This target offers a binder a mixed surface. Positively charged side chains sit close to a greasy patch, an acidic residue lies nearby, and loops expose backbone groups that want hydrogen-bonding partners. A binder has to cover the grease, answer the charges with the right sign, and still fit against the loops. The target is a DUF3313 domain-containing protein from a Pseudomonadota bacterium, and the binder is a 79-residue minibinder. All structures here are computer models, and every outcome is an estimate derived from predicted interfaces; nothing has been tested at the bench.

Target sequence: MRFVLAAASLAALAFAQTASAQSVTLAPVSFAPEFQARVDNDIGADQGDVLRARVQRAIGAALARRGASVVAGAPVTIEVDVVNAVPNRVTVQQLRSRYTLDAGPTVQLGGADLHAVLRGSNGTTLAEVVYRRYDYDFTDIVGPPAMWTSADRTIARFAERVADAYVAQTGAR
Starting binder sequence: SPEKVFKFLDKEEDKLSQKQLQVLVKAVPKFLEAGAGQTYEDFIKLAKEAAKESGLKVDFDEIKKIIEELYEEAKKALQ

In silico complex, binder last:
Amino acid sequence: MRFVLAAASLAALAFAQTASAQSVTLAPVSFAPEFQARVDNDIGADQGDVLRARVQRAIGAALARRGASVVAGAPVTIEVDVVNAVPNRVTVQQLRSRYTLDAGPTVQLGGADLHAVLRGSNGTTLAEVVYRRYDYDFTDIVGPPAMWTSADRTIARFAERVADAYVAQTGAR
Amino acid sequence: SPEKVFKFLDKEEDKLSQKQLQVLVKAVPKFLEAGAGQTYEDFIKLAKEAAKESGLKVDFDEIKKIIEELYEEAKKALQ
């Protein structure tokens, strides 16, 4: 009886230790200078905020699927830079600035170019992830796209690669 | 301020067709320029006029809840 209870307790501890949350810090998503200028002057700052939130959520979800949680002050920090992104639709900011509403295309090819660096607590670069994908032609777009439909596909694949790099560096599963 | 109204549109754009979005982006300034005391019916009339001026056919019934919320944001901006 005592041996069986002790074995159950050790198994519970072993599962808790192997399943203990891995903690990682996600730095605020940055934009490369040229893309930041396009956000500020053309795409619109509010759509920049939307895009940052999409990146953050995708990375958080990919990490969570691998048993990692985003917290402040963790030993490993993920730094993310959006080098470029192209929306599939004309933005609110662009529509406000246009003289003719019914001129030009209503849909455009989209995608993104993303870069991440995983940093240790001492600032050492542990890994880099670069992922860039743009839709090639309109056959890649099924039905009416949302603002960031193509970019979201790129972001999702990028987030999986970031989470995989994190697991490779920390042994999380 | 008028910027909060456009911020609402940016937040909700995924729920709108491009034509719906284009018409609403044009209707908001017309409504704000008309000033305080404008009603929901006045907003709908301005949206329909903007669609007609642009040669666009827009289904406003499909997005009724979003238009109602947009009207409330625009009304707040006039106060």
């Amino acid at each position: 009886m005592r041996f069986v209870l002790a074995a159950a307790s050790l198994a519970a501890l072993a599962f808790a230790q192997t399943a203990s949350a891995q903690s990682v810090t996600l730095a605020p998503v940055s934009f490369a200078p040229e893309f930041q200028a396009r956000v500020d002057n053309d795409i619109g700052a509010d759509q920049g905020d939307v895009l940052r939130a999409r990146v953050q959520r995708a990375i958080g979800a990919a990490l969570a699927r691998r048993g990692a949680s985003v917290v402040a002050g963790a030993p490993v920090t993920i730094e993310v830079d959006v080098v470029n992104a192209v929306p599939n639709r004309v933005t609110v900011q662009q529509l406000r600035s246009r003289y003719t509403l019914d001129a030009g295309p209503t849909v455009q090819l989209g995608g993104a170019d993303l870069h991440a660096v995983l940093r240790g607590s001492n600032g050492t670069t542990l890994a880099e992830v670069v992922y860039r994908r743009y839709d090639y032609d309109f056959t890649d777009i099924v039905g009416p796209p949302a603002m960031w439909t193509s970019a979201d596909r790129t972001i999702a694949r990028f987030a999986e690669r970031v989470a995989d790099a994190y697991v490779a560096q920390t042994g999380a599963r | 301020s008028p910027e909060k109204v456009f911020k609402f549109l940016d937040k909700e754009e995924d729920k709108l067709s491009q034509k719906q979005l284009q018409v609403l982006v044009k209707a908001v300034p017309k409504f704000l320029e008309a000033g305080a005391g404008q009603t929901y019916e006045d907003f709908i009339k301005l949206a329909k006029e903007a669609a007609k001026e642009s040669g666009l056919k827009v289904d406003f019934d499909e997005i009724k809840k979003i238009i109602e919320e947009l009207y409330e944001e625009a009304k707040k901006a006039l106060q």

In the starting model, binder helix 1 set E3 against target R96, K7 against target D46, and E13 against target R89, all as salt bridges. F6 lay on target V92 and R96. D10 hydrogen-bonded to target Q47, although it also sat near the like-charged D46. From helix 2, L21 and V25 covered target V92 and L95, while Q18 bonded to target R89 and to the backbone of V90. Each mutant below was built on the running best at that point.

The first mutant carried E13R, in helix 1. It was strongly disfavored by the calculation, so the starting design remained the running best. E13 had paired with target R89 and rested on target M147; with arginine there, the model no longer placed the binder reliably. The likely reason is charge, since R13 would put a second positive group beside R89.

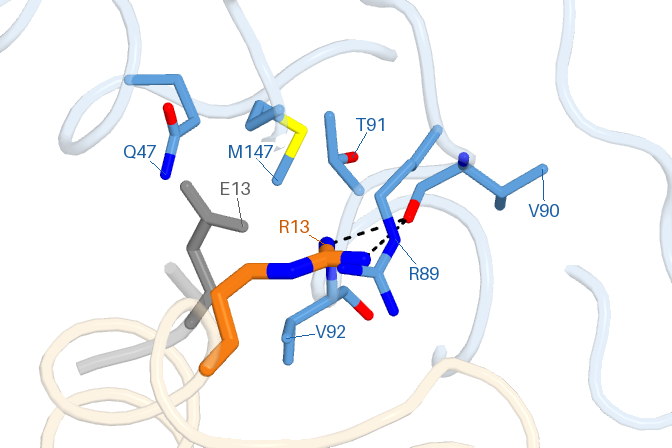
Close-up of E13R, with the old side chain in gray, the new one in orange and target residues including R89 and M147 in blue. Here and below, any dashes link polar atoms that lie close in one sampled model; the text goes by what most predictions agree on, which may be fewer bonds.

The next mutant combined V25Q and K26Q in helix 2 with A47L in helix 3. The modelled interaction got much weaker, and the running best stayed put. V25 had covered target V92, L95 and R96, K26 had bonded to the backbone of target R98, and A47 had no steady contact. The binding pose became unreliable. Placing polar glutamine against the greasy patch probably hurt, but the three mutations were not separated.

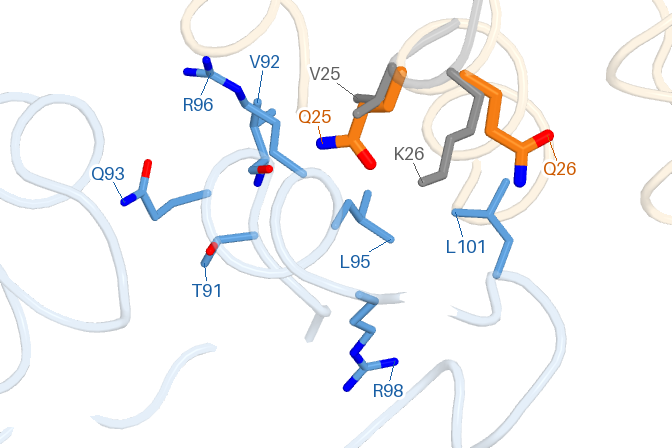
Close-up of V25Q and K26Q laid onto the earlier design's pose, with target residues including V92, L95 and R98.

F6Q and D10Y in helix 1 were then joined by V25D in helix 2. The calculation disfavored this mutant by a wide margin, and it was not carried forward. F6 and V25 had both covered V92 and R96 on the target, and D10 had bonded to target Q47. No trustworthy pose survived. Two nonpolar contacts had been made polar or charged at once, a plausible cause, though D10Y may have contributed.

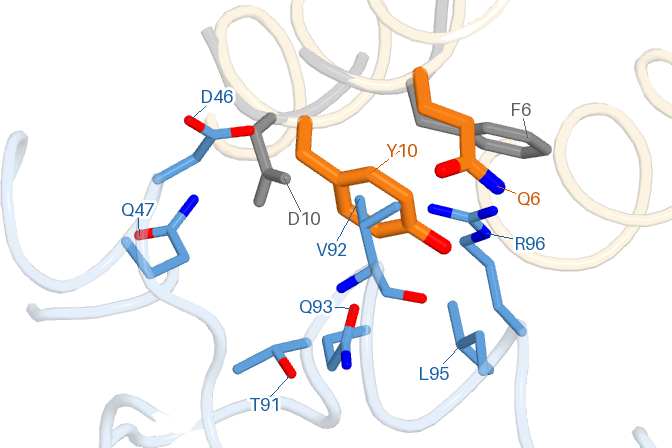
Close-up of F6Q and D10Y laid onto the earlier design's pose, with target residues including D46, Q47, V92 and R96.

The following mutant paired D14E in helix 1 with Q22T in helix 2. It was favored by the calculation and became the running best. D14 had only grazed target A146, whereas E14 lay against it and formed a salt bridge with target R54. Q22 had touched target L95 and L101; T22 kept only L95. The longer acidic side chain may have helped by reaching an arginine, but the pair was tested together, so neither mutation can claim the gain.

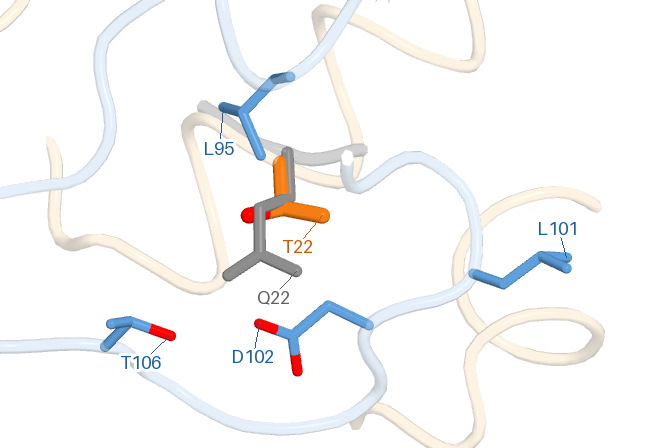
Close-up of Q22T, with target residues L95, L101, D102 and T106.

P29L, in helix 2, was tried alone. The calculation called it roughly even, and the running best was kept. P29 had no steady contact; L29 lay against target R96, while Q18 elsewhere lost its hydrogen bond to target R89. One contact gained and one lost may explain the near-tie.

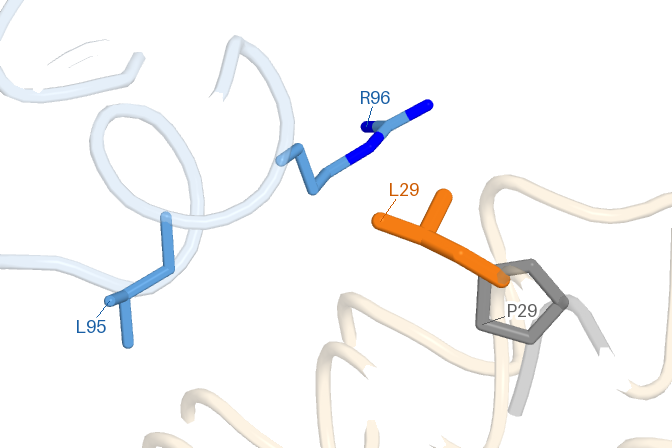
Close-up of P29L, with target residues L95 and R96.

E3A and F6M, both in helix 1, came next. The modelled interaction weakened greatly, leaving the running best unchanged. E3 had held target R96 by charge, and F6 had covered R96 and V92. The model lost confidence in the placement. Alanine cannot replace the lost negative charge, but how much F6M added is unknown.

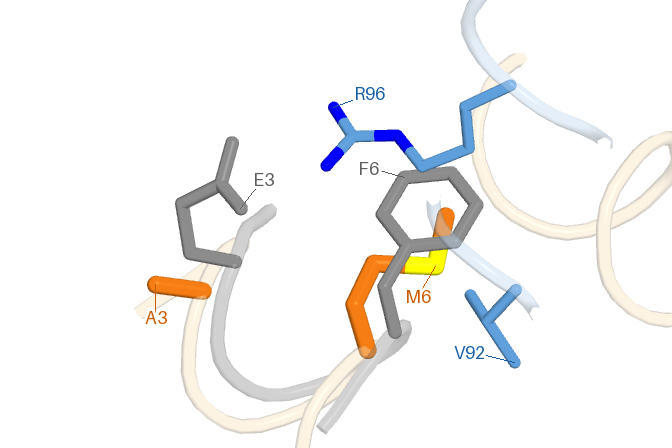
Close-up of E3A and F6M, with target residues V92 and R96.

Another mutant joined E3R in helix 1 to L56V in the loop after helix 3. It was heavily disfavored and dropped. E3 had paired with target R96, and L56 had made only slight contact with target A103 and G104. The pose again became unreliable. R3 would set like charges together at R96, the likelier source of trouble, though L56V was not tested separately.

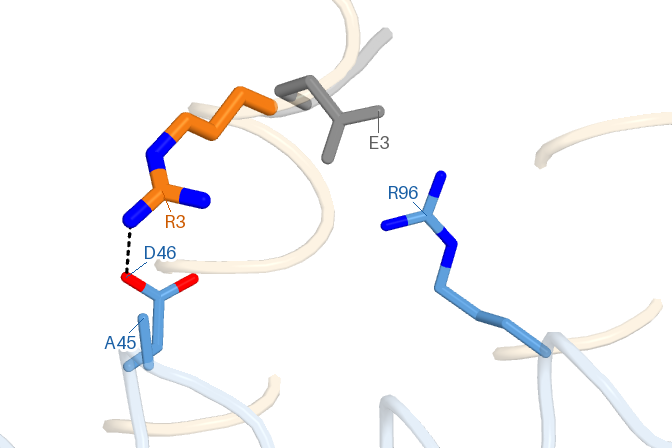
Close-up of E3R, with target residues A45, D46 and R96.

L16I, in the loop between helices 1 and 2, was combined with K19M at the start of helix 2. The calculation rated this mutant worse, though not drastically so, and the running best held. The backbone of residue 16 still bonded to target R89, and residue 19 still only brushed target P105. Elsewhere, D10 lost a backbone bond to target Q47, and Q18 shifted its packing from target V90 to R89. These small changes do not clearly account for the drop.

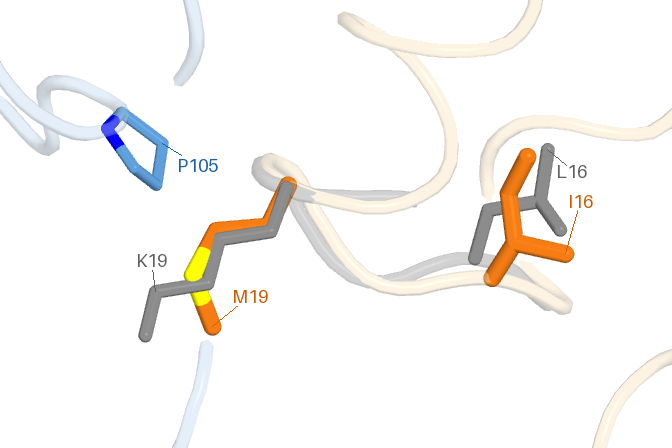
Close-up of L16I and K19M, with target residue P105.

F6V in helix 1 and V25G in helix 2 were tested as a pair. The result was a large predicted loss, and neither was kept. Both positions had covered target V92 and R96, with V25 also reaching L95. No dependable pose remained. Both replacements are smaller, so the greasy patch was probably left undercovered.

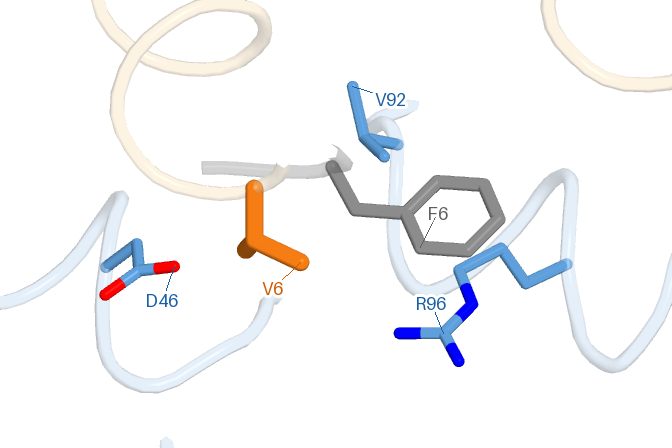
Close-up of F6V laid onto the earlier design's pose, with target residues D46, V92 and R96.

L56F changed the same loop position as before, this time alone. The modelled interaction got weaker, and the running best did not change. L56 had lightly touched target A103 and G104; F56 lightly touched D102 instead, while K26 gained packing on target L101. The bulkier ring may suit this loop less well, although the contacts give only thin support for that.

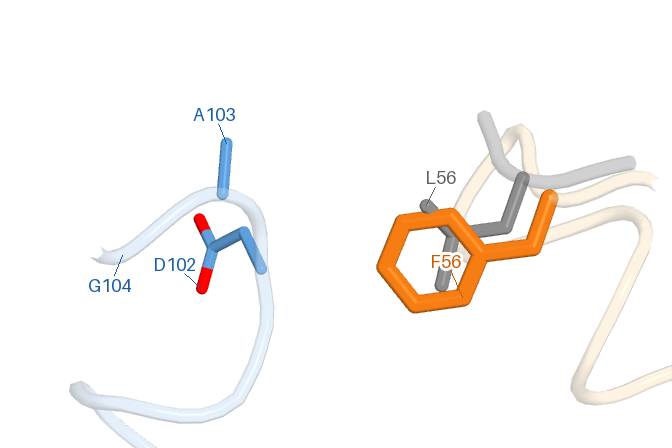
Close-up of L56F, with target residues D102, A103 and G104.

V25Y, in helix 2, was also a single mutation. The calculation disfavored it severely, and V25 stayed. Valine had packed against target V92, L95 and R96; with tyrosine, the model found no reliable placement. Because nothing else changed, the loss belongs to this mutation. Tyrosine is much larger and carries a polar hydroxyl, so it was probably a poor fit in valine's place.

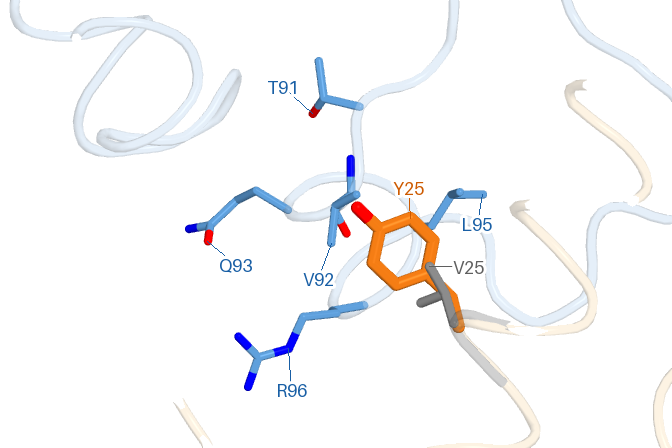
Close-up of V25Y laid onto the earlier design's pose, with target residues including V92, L95 and R96.

E3W in helix 1 was then paired with K26N in helix 2. This mutant fared far worse in the calculation and was set aside. E3 had paired with target R96, and K26 now lay against target T100. The modelled pose lost its reliability. Tryptophan brings bulk but no negative charge for R96, a reasonable explanation that the accompanying K26N leaves unproven.

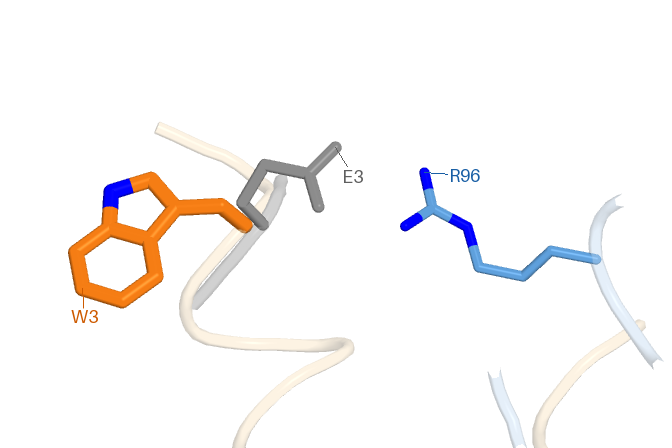
Close-up of E3W laid onto the earlier design's pose, with target residue R96.

E13S returned to helix 1 as a lone mutation. It was favored by the calculation and became the new running best. E13 had made a salt bridge to target R89, packed on target M147 and bonded to that residue's backbone. S13 kept only its own backbone's bond to R89. D10 and S17 also lost contacts, while Q18 gained packing on R89. The gain is therefore not explained by the contact tally; perhaps a small, neutral side chain simply crowds this spot less.

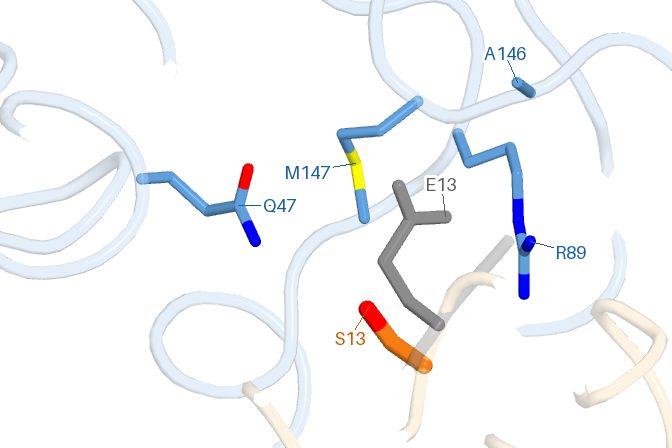
Close-up of E13S, with target residues Q47, R89, A146 and M147.

The next mutant had K7I in helix 1 and Q18N at the start of helix 2. The predicted loss was large, and the running best was retained. K7 had paired with target D46, while Q18 had bonded to the R89 side chain and the backbones of V90 and G104. The model no longer settled on a confident pose. Isoleucine has no charge to offer D46, and asparagine is shorter than glutamine; either could have done the damage.

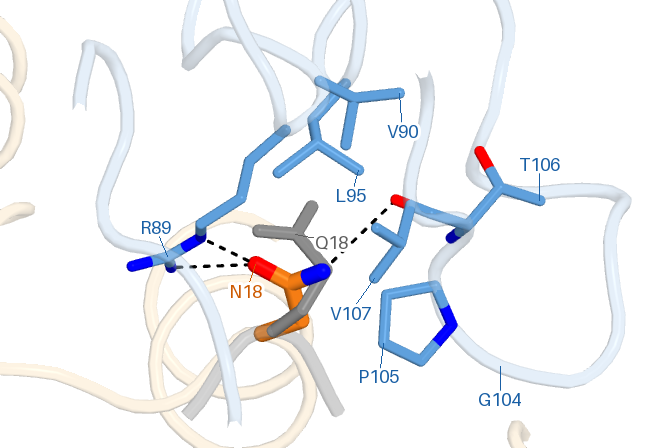
Close-up of Q18N, with target residues including R89, V90, G104 and P105.

E12Q in helix 1, P29M in helix 2 and S54L in helix 3 were introduced together. The modelled interaction got stronger, and all three were carried forward. Residues 12 and 54 had no steady target contact before or after. M29 lay against target R96, where P29 had made no steady contact, and T22 gained packing on target P105. The added nonpolar contact at 29 may have helped, but the trio was never split, and L29 had earlier made the same contact without a gain.

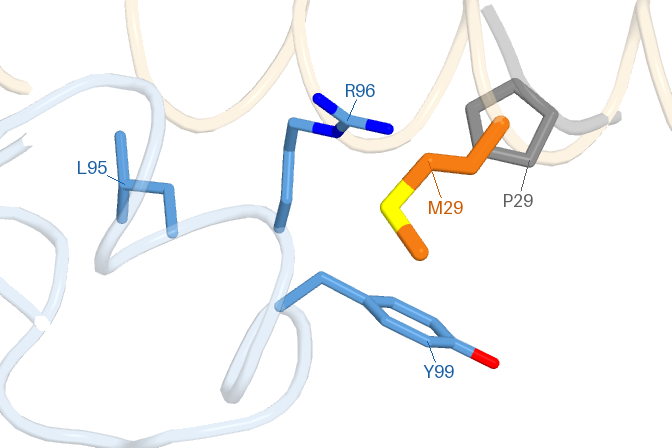
Close-up of P29M, with target residues L95, R96 and Y99.

E3D in helix 1 came with L16Y in the following loop. The calculation disfavored the pair strongly, and both were discarded. D3 kept the salt bridge to target R96, and Y16 kept its backbone bond to target R89. L9 and E33 even gained contacts, with target V92 and Y99. Yet S13 lost its backbone bond to R89, and Q18 lost its packing there and its bond to the backbone of G104. The bulky tyrosine may have disturbed this region, but the shorter acid at 3 cannot be cleared.

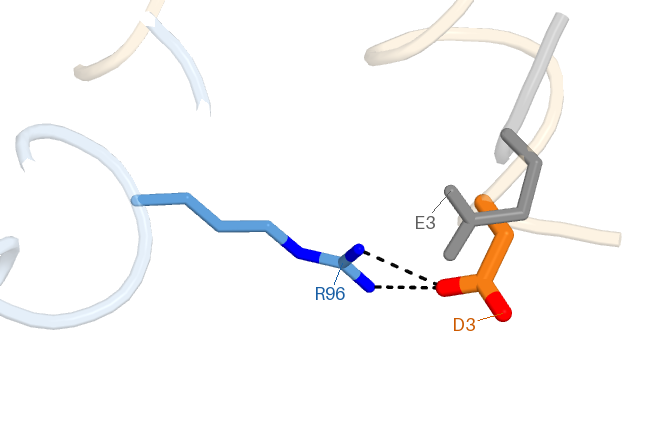
Close-up of E3D, with target residue R96.

S13V and E14V in helix 1 were combined with V25F in helix 2. The outcome was a steep predicted decline, and the running best stood. E14 had by then been pairing with target R89, packing on A146 and bonding to the backbone of M147; V25 had still covered V92, L95 and R96. The pose could not be placed with confidence. Valine cannot supply E14's charge, a likely part of the loss, though all three mutations are implicated.

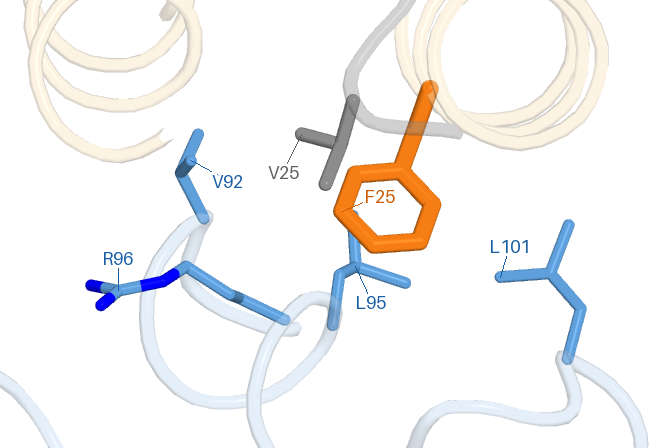
Close-up of V25F, with target residues V92, L95, R96 and L101.

Q18M, in helix 2, was made on its own. It was strongly disfavored, and Q18 was kept. M18 still packed on target R89, V90 and P105, but the side chain's hydrogen bonds to R89 and to the backbones of V90 and G104 were gone. T22 also lost its contacts with G104 and P105. The probable reason is polarity: methionine can fill the space but cannot replace those bonds.

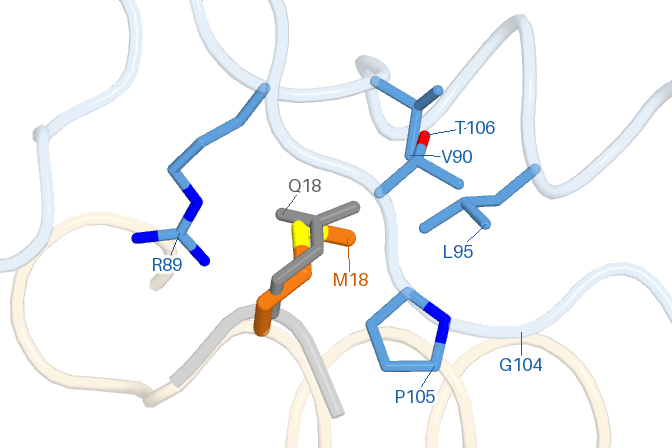
Close-up of Q18M, with target residues including R89, V90, G104 and P105.

The running best at the end was therefore the mutant that added E12Q, P29M and S54L to D14E, Q22T and E13S. It was rated far better than the starting design, with a confidently predicted interface.

Final binder sequence: SPEKVFKFLDKQSEKLSQKQLTVLVKAVMKFLEAGAGQTYEDFIKLAKEAAKELGLKVDFDEIKKIIEELYEEAKKALQ

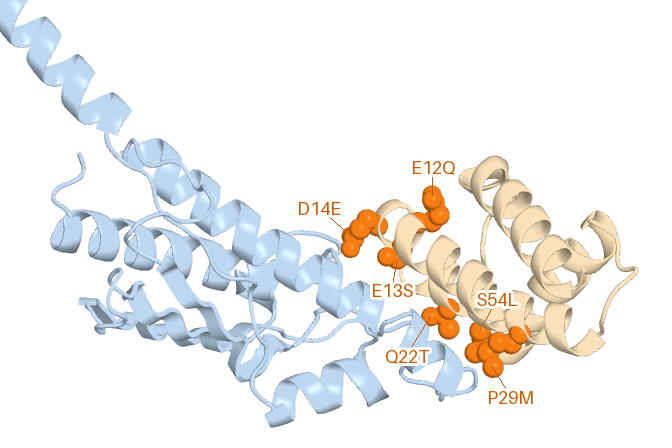
The whole final complex, with the target in pale blue, the binder in pale orange and the side chains that differ from the start as orange spheres.

What the predictions favor for this target is a binder that matches charge at the edges and stays modestly sized and nonpolar in the middle. Position 25 should be valine, over target V92, L95 and R96: tyrosine failed there alone, and glutamine, aspartate, glycine and phenylalanine failed in combinations. Position 6 is best left as phenylalanine, though its replacements were never tested singly. Position 18 needs glutamine, whose side chain bonds to R89 and the nearby loop backbones; methionine's failure is clear, asparagine's less so.

Glutamate is the safest choice at position 3, facing R96. Arginine, alanine, tryptophan and even aspartate all came with large losses, but always beside another mutation. Keep lysine at 7 facing D46, and glutamate at 14 near R89, with the same caution about combined tests. At 13, serine was preferred to glutamate, and arginine should be avoided, so an extra salt bridge is not automatically an improvement. Threonine at 22 and methionine at 29 belong to favored combinations, without proof of their separate value. In the loops, leucine remains the better-supported choice at 16 and 56, with phenylalanine at 56 disfavored on its own. Above all, avoid positive charge facing R89 or R96, and polar or oversized side chains against the V92 and L95 patch.